# Fitting a minibinder to a strand and its flanking helices on enoyl reductase

The surface this binder covers is a largely nonpolar beta strand, with the helices and loops beside it, on a portion of bacterial enoyl-(acyl carrier protein) reductase. The 76-residue minibinder pairs its first strand with the target's strand and lays its first helix alongside. All structures and binding effects described here come from prediction, and none from measurement.

Target sequence: MPHLKPGAAIINTSSVEAYTPSEAFLDYAQTKACIVAFTKSLAKQVAEQGIRVNAVAPGPFWTPMQTTGWADFSRFGNETPLGRPGQPAELGPLYVFLASQESSYATGQVYGASGGEGQP

Starting binder: SNKNLFGPKDKYSPPLFINFPAADYSLREVRELAESVARYMREYLERKVGRKVKEINVRIEERDGVYTIIHEARFP

Every edit is to the binder. Each mutant is made from, and compared with, the current lead, which is initially the starting design.

## The helix and the paired strand

Binder Tyr44 rests against target Val96, Ser100 and Glu102. Does the Tyr44Leu mutant lose predicted affinity? Yes, a great deal. The mutant cannot be placed reliably on the target, so its contacts are unknown. Leucine may lack the reach and polar tip that suit this partly polar patch.

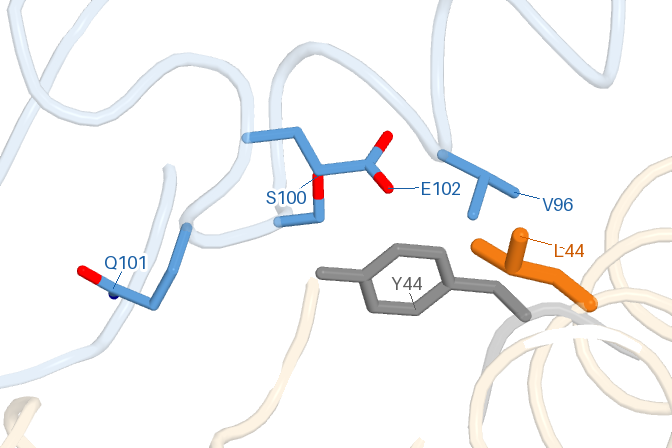
Tyr44Leu, with the old side chain in gray, the new one in orange, and target Val96, Ser100, Gln101 and Glu102 in blue. In every panel, a dashed line is a polar contact in that particular model; the text follows the consensus of the predictions, so the two can differ.

On the binder's strand, Ile18 touches target Tyr95. Is Ile18Trp deleterious to modelled binding? Yes, severely. No dependable bound structure emerges, but tryptophan's double ring is plausibly too bulky for the space between the paired strands and the target helix.

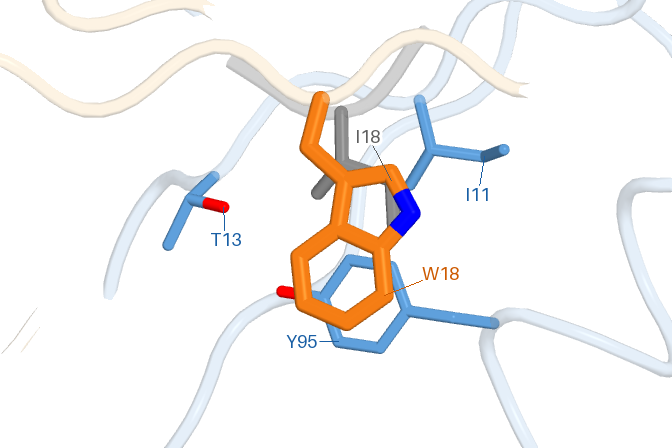
Ile18Trp beside target Ile11, Thr13 and Tyr95.

Just before that strand, binder Pro15 sits against target Ala8 and shares a backbone hydrogen bond with target Ala9. Is Pro15Ala positive, negative or null for predicted affinity? Negative, most likely. The binding arrangement becomes uncertain, perhaps because proline's ring holds the loop in a shape ready for pairing.

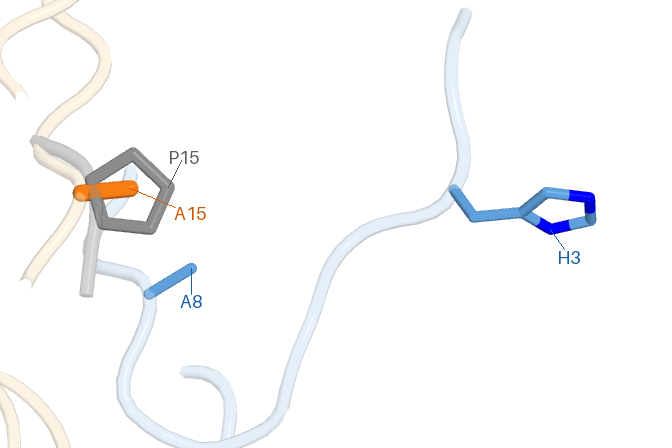
Pro15Ala near target His3 and Ala8.

Binder Phe17 lies on target Ile10, while its backbone bonds to target Ala9 and Ile11. Does Phe17Tyr lose affinity in the model? No, it is predicted to gain affinity, and it becomes the current lead. Tyrosine keeps those contacts and adds target Leu4 and Ala8, while binder Glu32 meets target Pro64. The longer side chain probably covers more of the target's N-terminal loop, with a hydroxyl that tolerates water.

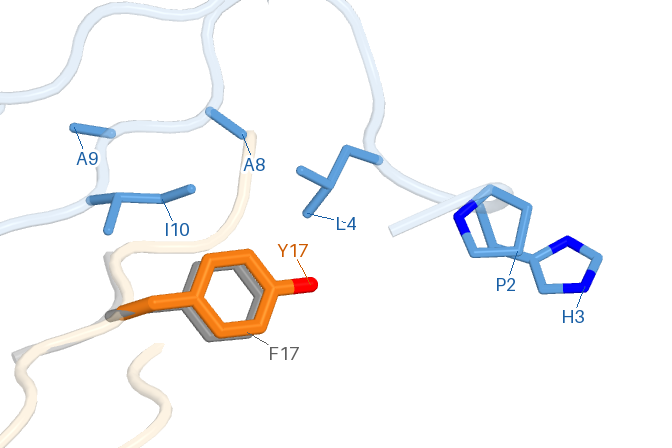
Phe17Tyr among target Leu4, Ala8, Ala9 and Ile10.

## The polar rim

On the binder's helix, Lys48 only grazes target Glu102. Is Lys48Arg deleterious to predicted binding? No, it is about neutral, and lysine stays. Arginine forms a salt bridge with that glutamate, while binder Glu32 leaves target Pro64. A charge pair at the rim may add little because water competes for both partners.

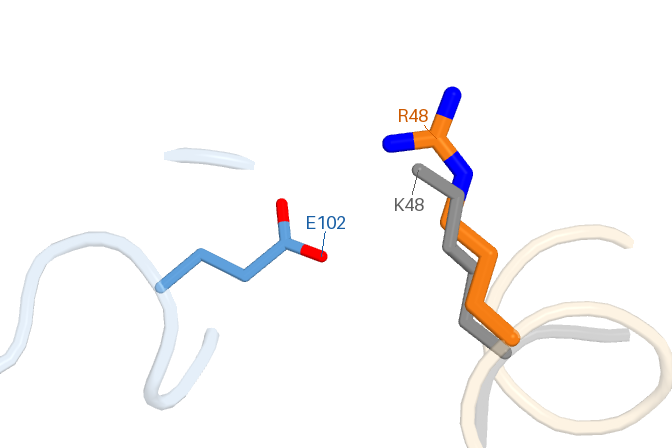
Lys48Arg opposite target Glu102.

Lys3, in the binder's opening loop, brushes target Gln101. Does Lys3Ala rate as positive, negative or null for computed affinity? Null, most likely, and the edit is not kept. Alanine makes similarly faint contact, and binder Glu29 picks up target Pro64. The lysine's charge seems dispensable.

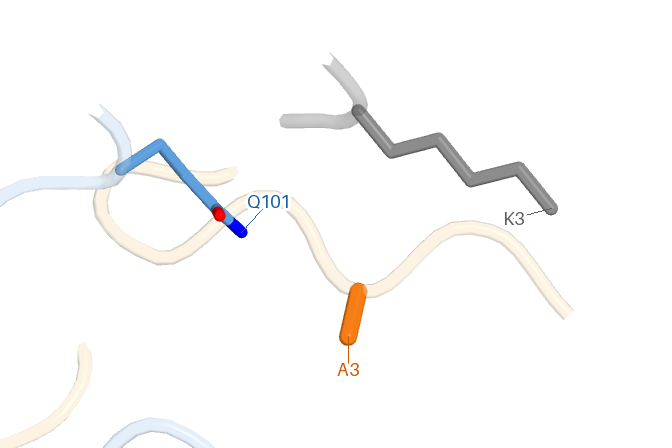
Lys3Ala near target Gln101, with the old binder laid onto the new pose.

## The strand and the binder's loops

Binder Pro14 touches target Gly7, and binder Tyr17 covers target Leu4, Ala8 and Ile10. Does a mutant with Pro14Gln and Tyr17Arg lose predicted affinity? Yes, the loss is large. Glutamine finds no lasting partner, and arginine reaches target Pro2, keeping the backbone bond to target Ile11 but not Ala9. Binder Pro15 also loses its contacts, although binder Tyr12 gains target Val96, Ala99 and Ser100. The start of the strand appears to peel away, and either edit could be responsible.

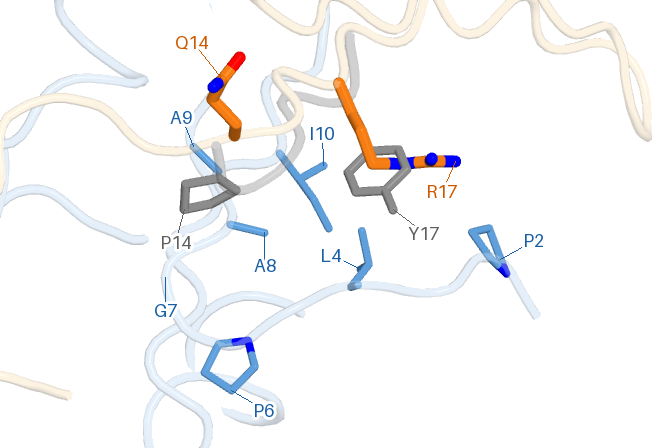
Pro14Gln and Tyr17Arg with target Pro2, Gly7, Ala9 and Ile10.

Binder Asn19 hydrogen-bonds to target Asn12 and pairs with the backbone of target Ile11 and Thr13, while binder Arg28 leans on target Pro64. Is Asn19Trp with Arg28Ile deleterious to modelled binding? Yes, it is. Tryptophan keeps the backbone bonds and spreads over target Met1, Ile10, Asn12, Phe38 and Leu42, but the side-chain hydrogen bond disappears. Isoleucine has no steady contact. The added packing apparently fails to repay these losses, though the two edits cannot be judged separately.

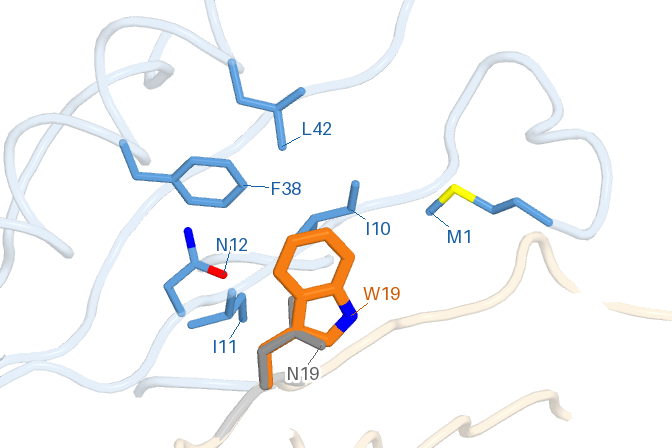
Asn19Trp among target Met1, Ile10, Asn12, Phe38 and Leu42.

Ser26, in the loop leading to the binder's helix, just reaches target Met65. Is Ser26Gln positive, negative or null for predicted affinity? Positive, most likely, and the edit joins Tyr17 in the current lead. Glutamine has no consistent target contact in this mutant, so the contacts do not explain the gain.

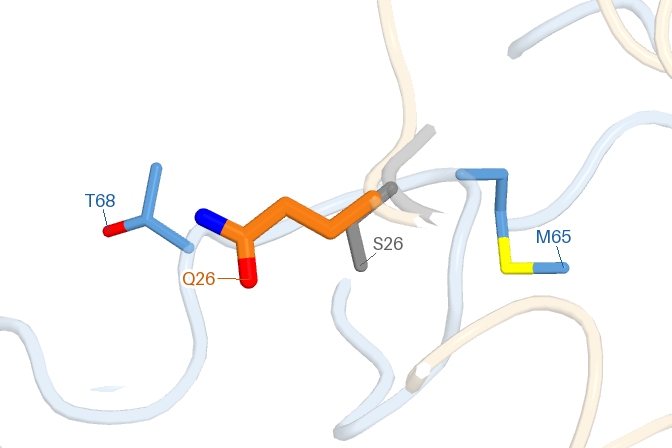
Ser26Gln near target Met65 and Thr68.

Binder Leu16 nestles among target Ala9, Ile11 and Ala99, and binder Tyr17 touches target Leu4 and Ile10. Does combining Leu16Pro with Tyr17Phe cost predicted affinity? Yes, heavily. Proline retains only target Ala99, and binder Pro15 loses its packing and backbone bond, while phenylalanine keeps the tyrosine's contacts. Proline fits strands poorly and is a reasonable suspect, but this mutant also undoes an earlier favorable edit.

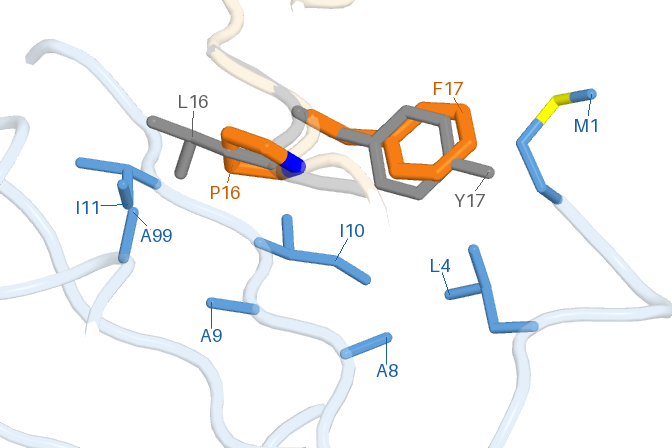
Leu16Pro and Tyr17Phe with target Leu4, Ala9, Ile10, Ile11 and Ala99.

In the current lead, Pro15 still touches target Ala8 and bonds to target Ala9. Is Pro15Ile deleterious to computed binding? Yes, strongly. Isoleucine keeps the backbone bond but packs against target Lys5. Binder Pro14 leaves target Gly7, while binder Tyr12 meets target Pro6 and binder Glu72 forms a salt bridge with target Lys5. Since alanine also fares poorly here, proline's shape probably matters more than nonpolar bulk.

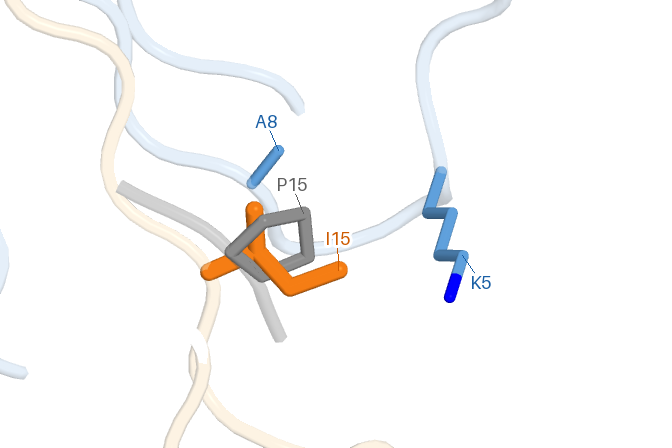
Pro15Ile beside target Lys5 and Ala8.

Binder Asn4, in the opening loop, skims target Gln101. How does Asn4Ala rate for predicted affinity: positive, negative or null? Null, most likely, so asparagine stays. Alanine makes no steady contact, suggesting that the original touch contributes little.

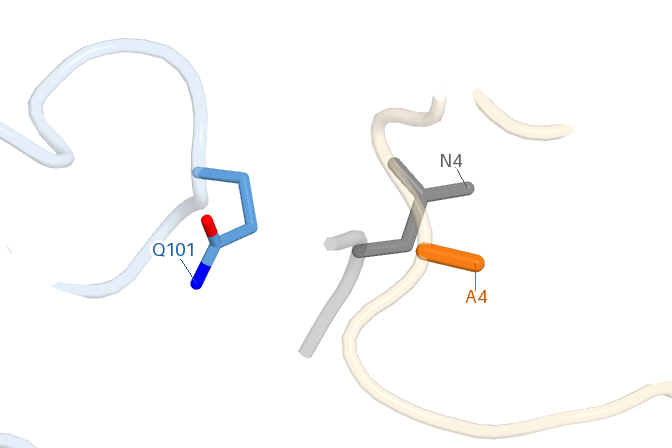
Asn4Ala near target Gln101.

Binder Tyr17 covers target Leu4 and Ile10, and binder Tyr25, in the loop after the strand, touches target Met65. Does the mutant with Tyr17Val and Tyr25Glu lose modelled affinity? Yes, it does. Valine preserves the backbone pairing and target Ile10 contact but misses target Leu4. Glutamate finds no stable partner, and neighboring binder Asp24 loses both target Tyr28 and its salt bridge to target Lys32. Despite new contacts along the strand, removing either ring could account for the decline.

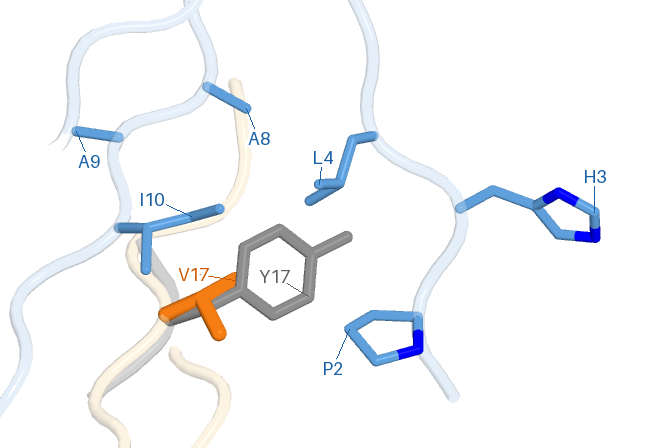
Tyr17Val with target Leu4, Ala8, Ala9 and Ile10.

## The start of the helix and the center of the interface

Early in the binder's helix, Glu29 lies against target Thr63 and Pro64. Is Glu29Leu deleterious to binding? Yes, the prediction is for weaker binding. Leucine keeps the threonine contact but loses the proline. Glutamate's longer reach and charged end may better suit this partly polar edge.

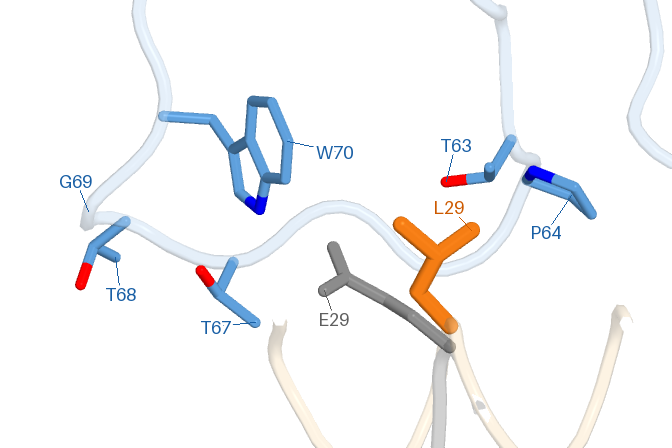
Glu29Leu near target Thr63, Pro64 and Trp70.

Binder Ile18 packs against target Tyr95. Is Ile18Phe positive, negative or null for computed affinity? Null, most likely, and isoleucine stays. Phenylalanine adds target Ile11 and Ala99, but the binder shifts: among other exchanges, its Leu33 loses target Tyr95, and its Met41 replaces its Tyr44 on target Val96. A single ring seems to fit by trading contacts, whereas tryptophan may exceed the room available.

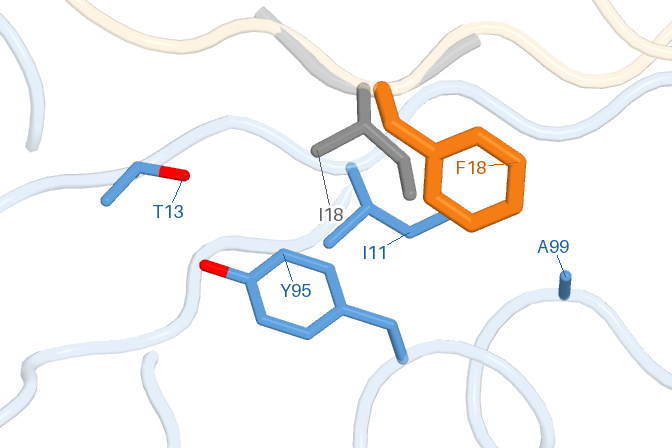
Ile18Phe among target Ile11, Thr13, Tyr95 and Ala99.

The ring of binder Tyr17 spans target Leu4 and Ile10. Does Tyr17Ser lose predicted affinity? Yes, by a wide margin. The model yields no trustworthy placement for this mutant. Serine offers a hydroxyl without the ring, which suggests that tyrosine's value depends on its reach and packing surface.

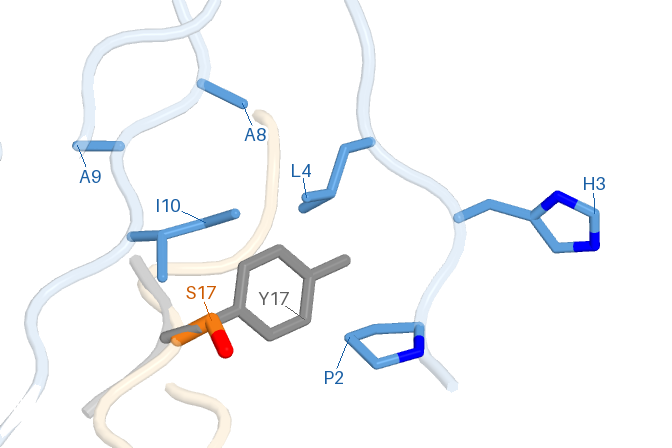
Tyr17Ser beside target Leu4, Ala8, Ala9 and Ile10.

Binder Asn19 bonds to target Asn12 through its side chain and to target Ile11 and Thr13 through its backbone. Is Asn19Asp deleterious to modelled binding? Yes, greatly. The backbone bonds survive, but the bond to target Asn12 disappears, as it does with tryptophan. Aspartate lacks the amide's hydrogen-bond donor and probably also pays for placing a charge near nonpolar residues.

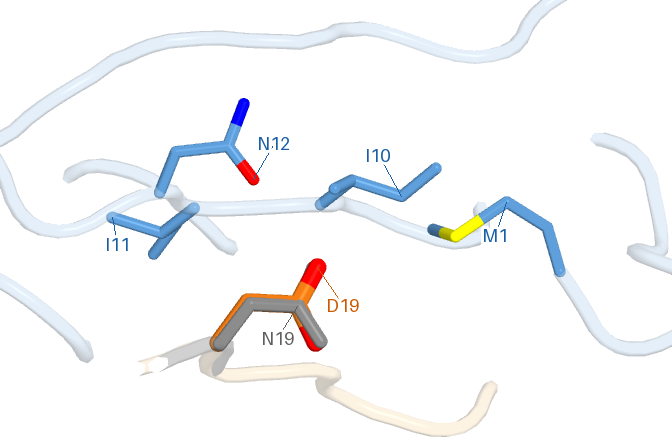
Asn19Asp with target Met1, Ile10, Ile11 and Asn12.

## The end of the strand and the opening loop

Binder Phe20 touches target Thr13, and binder Pro21 touches target Ile35. Are Phe20Met and Pro21Arg together positive, negative or null for predicted affinity? Positive, most likely, and both enter the current lead. Methionine only grazes the threonine, while arginine lies along target Thr31 and Ile35. Its long side chain may cover more of that helix, but neither edit is tested alone.

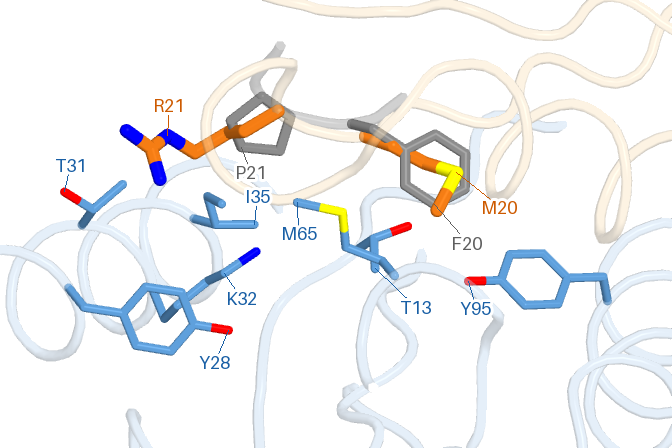
Phe20Met and Pro21Arg with target Thr13, Thr31, Lys32 and Ile35.

Gly7, in the binder's opening loop, has no regular contact with the target. Does Gly7Ser lose affinity? No, predicted affinity is roughly preserved, and glycine stays. Serine also makes no steady contact, which probably explains the indifference.

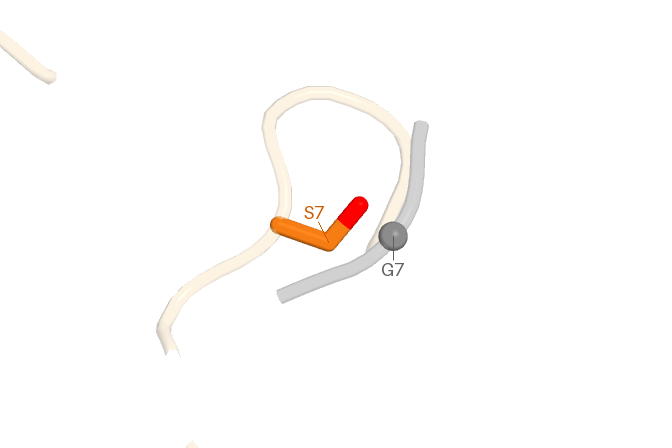
Gly7Ser, with no target residue close enough to be drawn.

## The whole interface

The best design carries Phe17Tyr, Phe20Met, Pro21Arg and Ser26Gln. It is predicted to bind far better than the starting design, with a confidently modelled interface.

Final binder: SNKNLFGPKDKYSPPLYINMRAADYQLREVRELAESVARYMREYLERKVGRKVKEINVRIEERDGVYTIIHEARFP

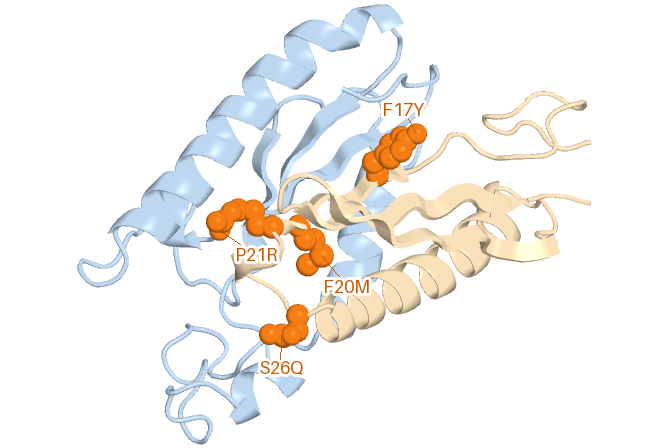
The final complex, with the target in pale blue, the binder in pale orange and side chains that differ from the start as orange spheres.

The predictions favor a binder whose strand stays paired with target Ala9, Ile11 and Thr13. On the binder, that means proline at 15, a nonpolar strand-forming residue such as leucine at 16, tyrosine at 17, isoleucine or phenylalanine at 18, and asparagine's neutral amide at 19. Methionine at 20 and arginine at 21 are favored as a pair.

Beyond the strand, the final model has binder Asp24 in a salt bridge with target Lys32, and binder Gln26 now reaching target Met65. The binder's helix covers target Leu91, Tyr95 and Val96 with its Leu33, Val37, Tyr40 and Tyr44, and the predictions prefer its Glu29 and Tyr44 to leucine replacements.

The predictions argue against disturbing the entry to the binder's strand, removing the ring at 17, putting tryptophan at 18 or putting aspartate at 19. Extra contacts alone do not ensure better predicted binding, and the edits tried at binder positions 3, 4, 7 and 48 make little difference.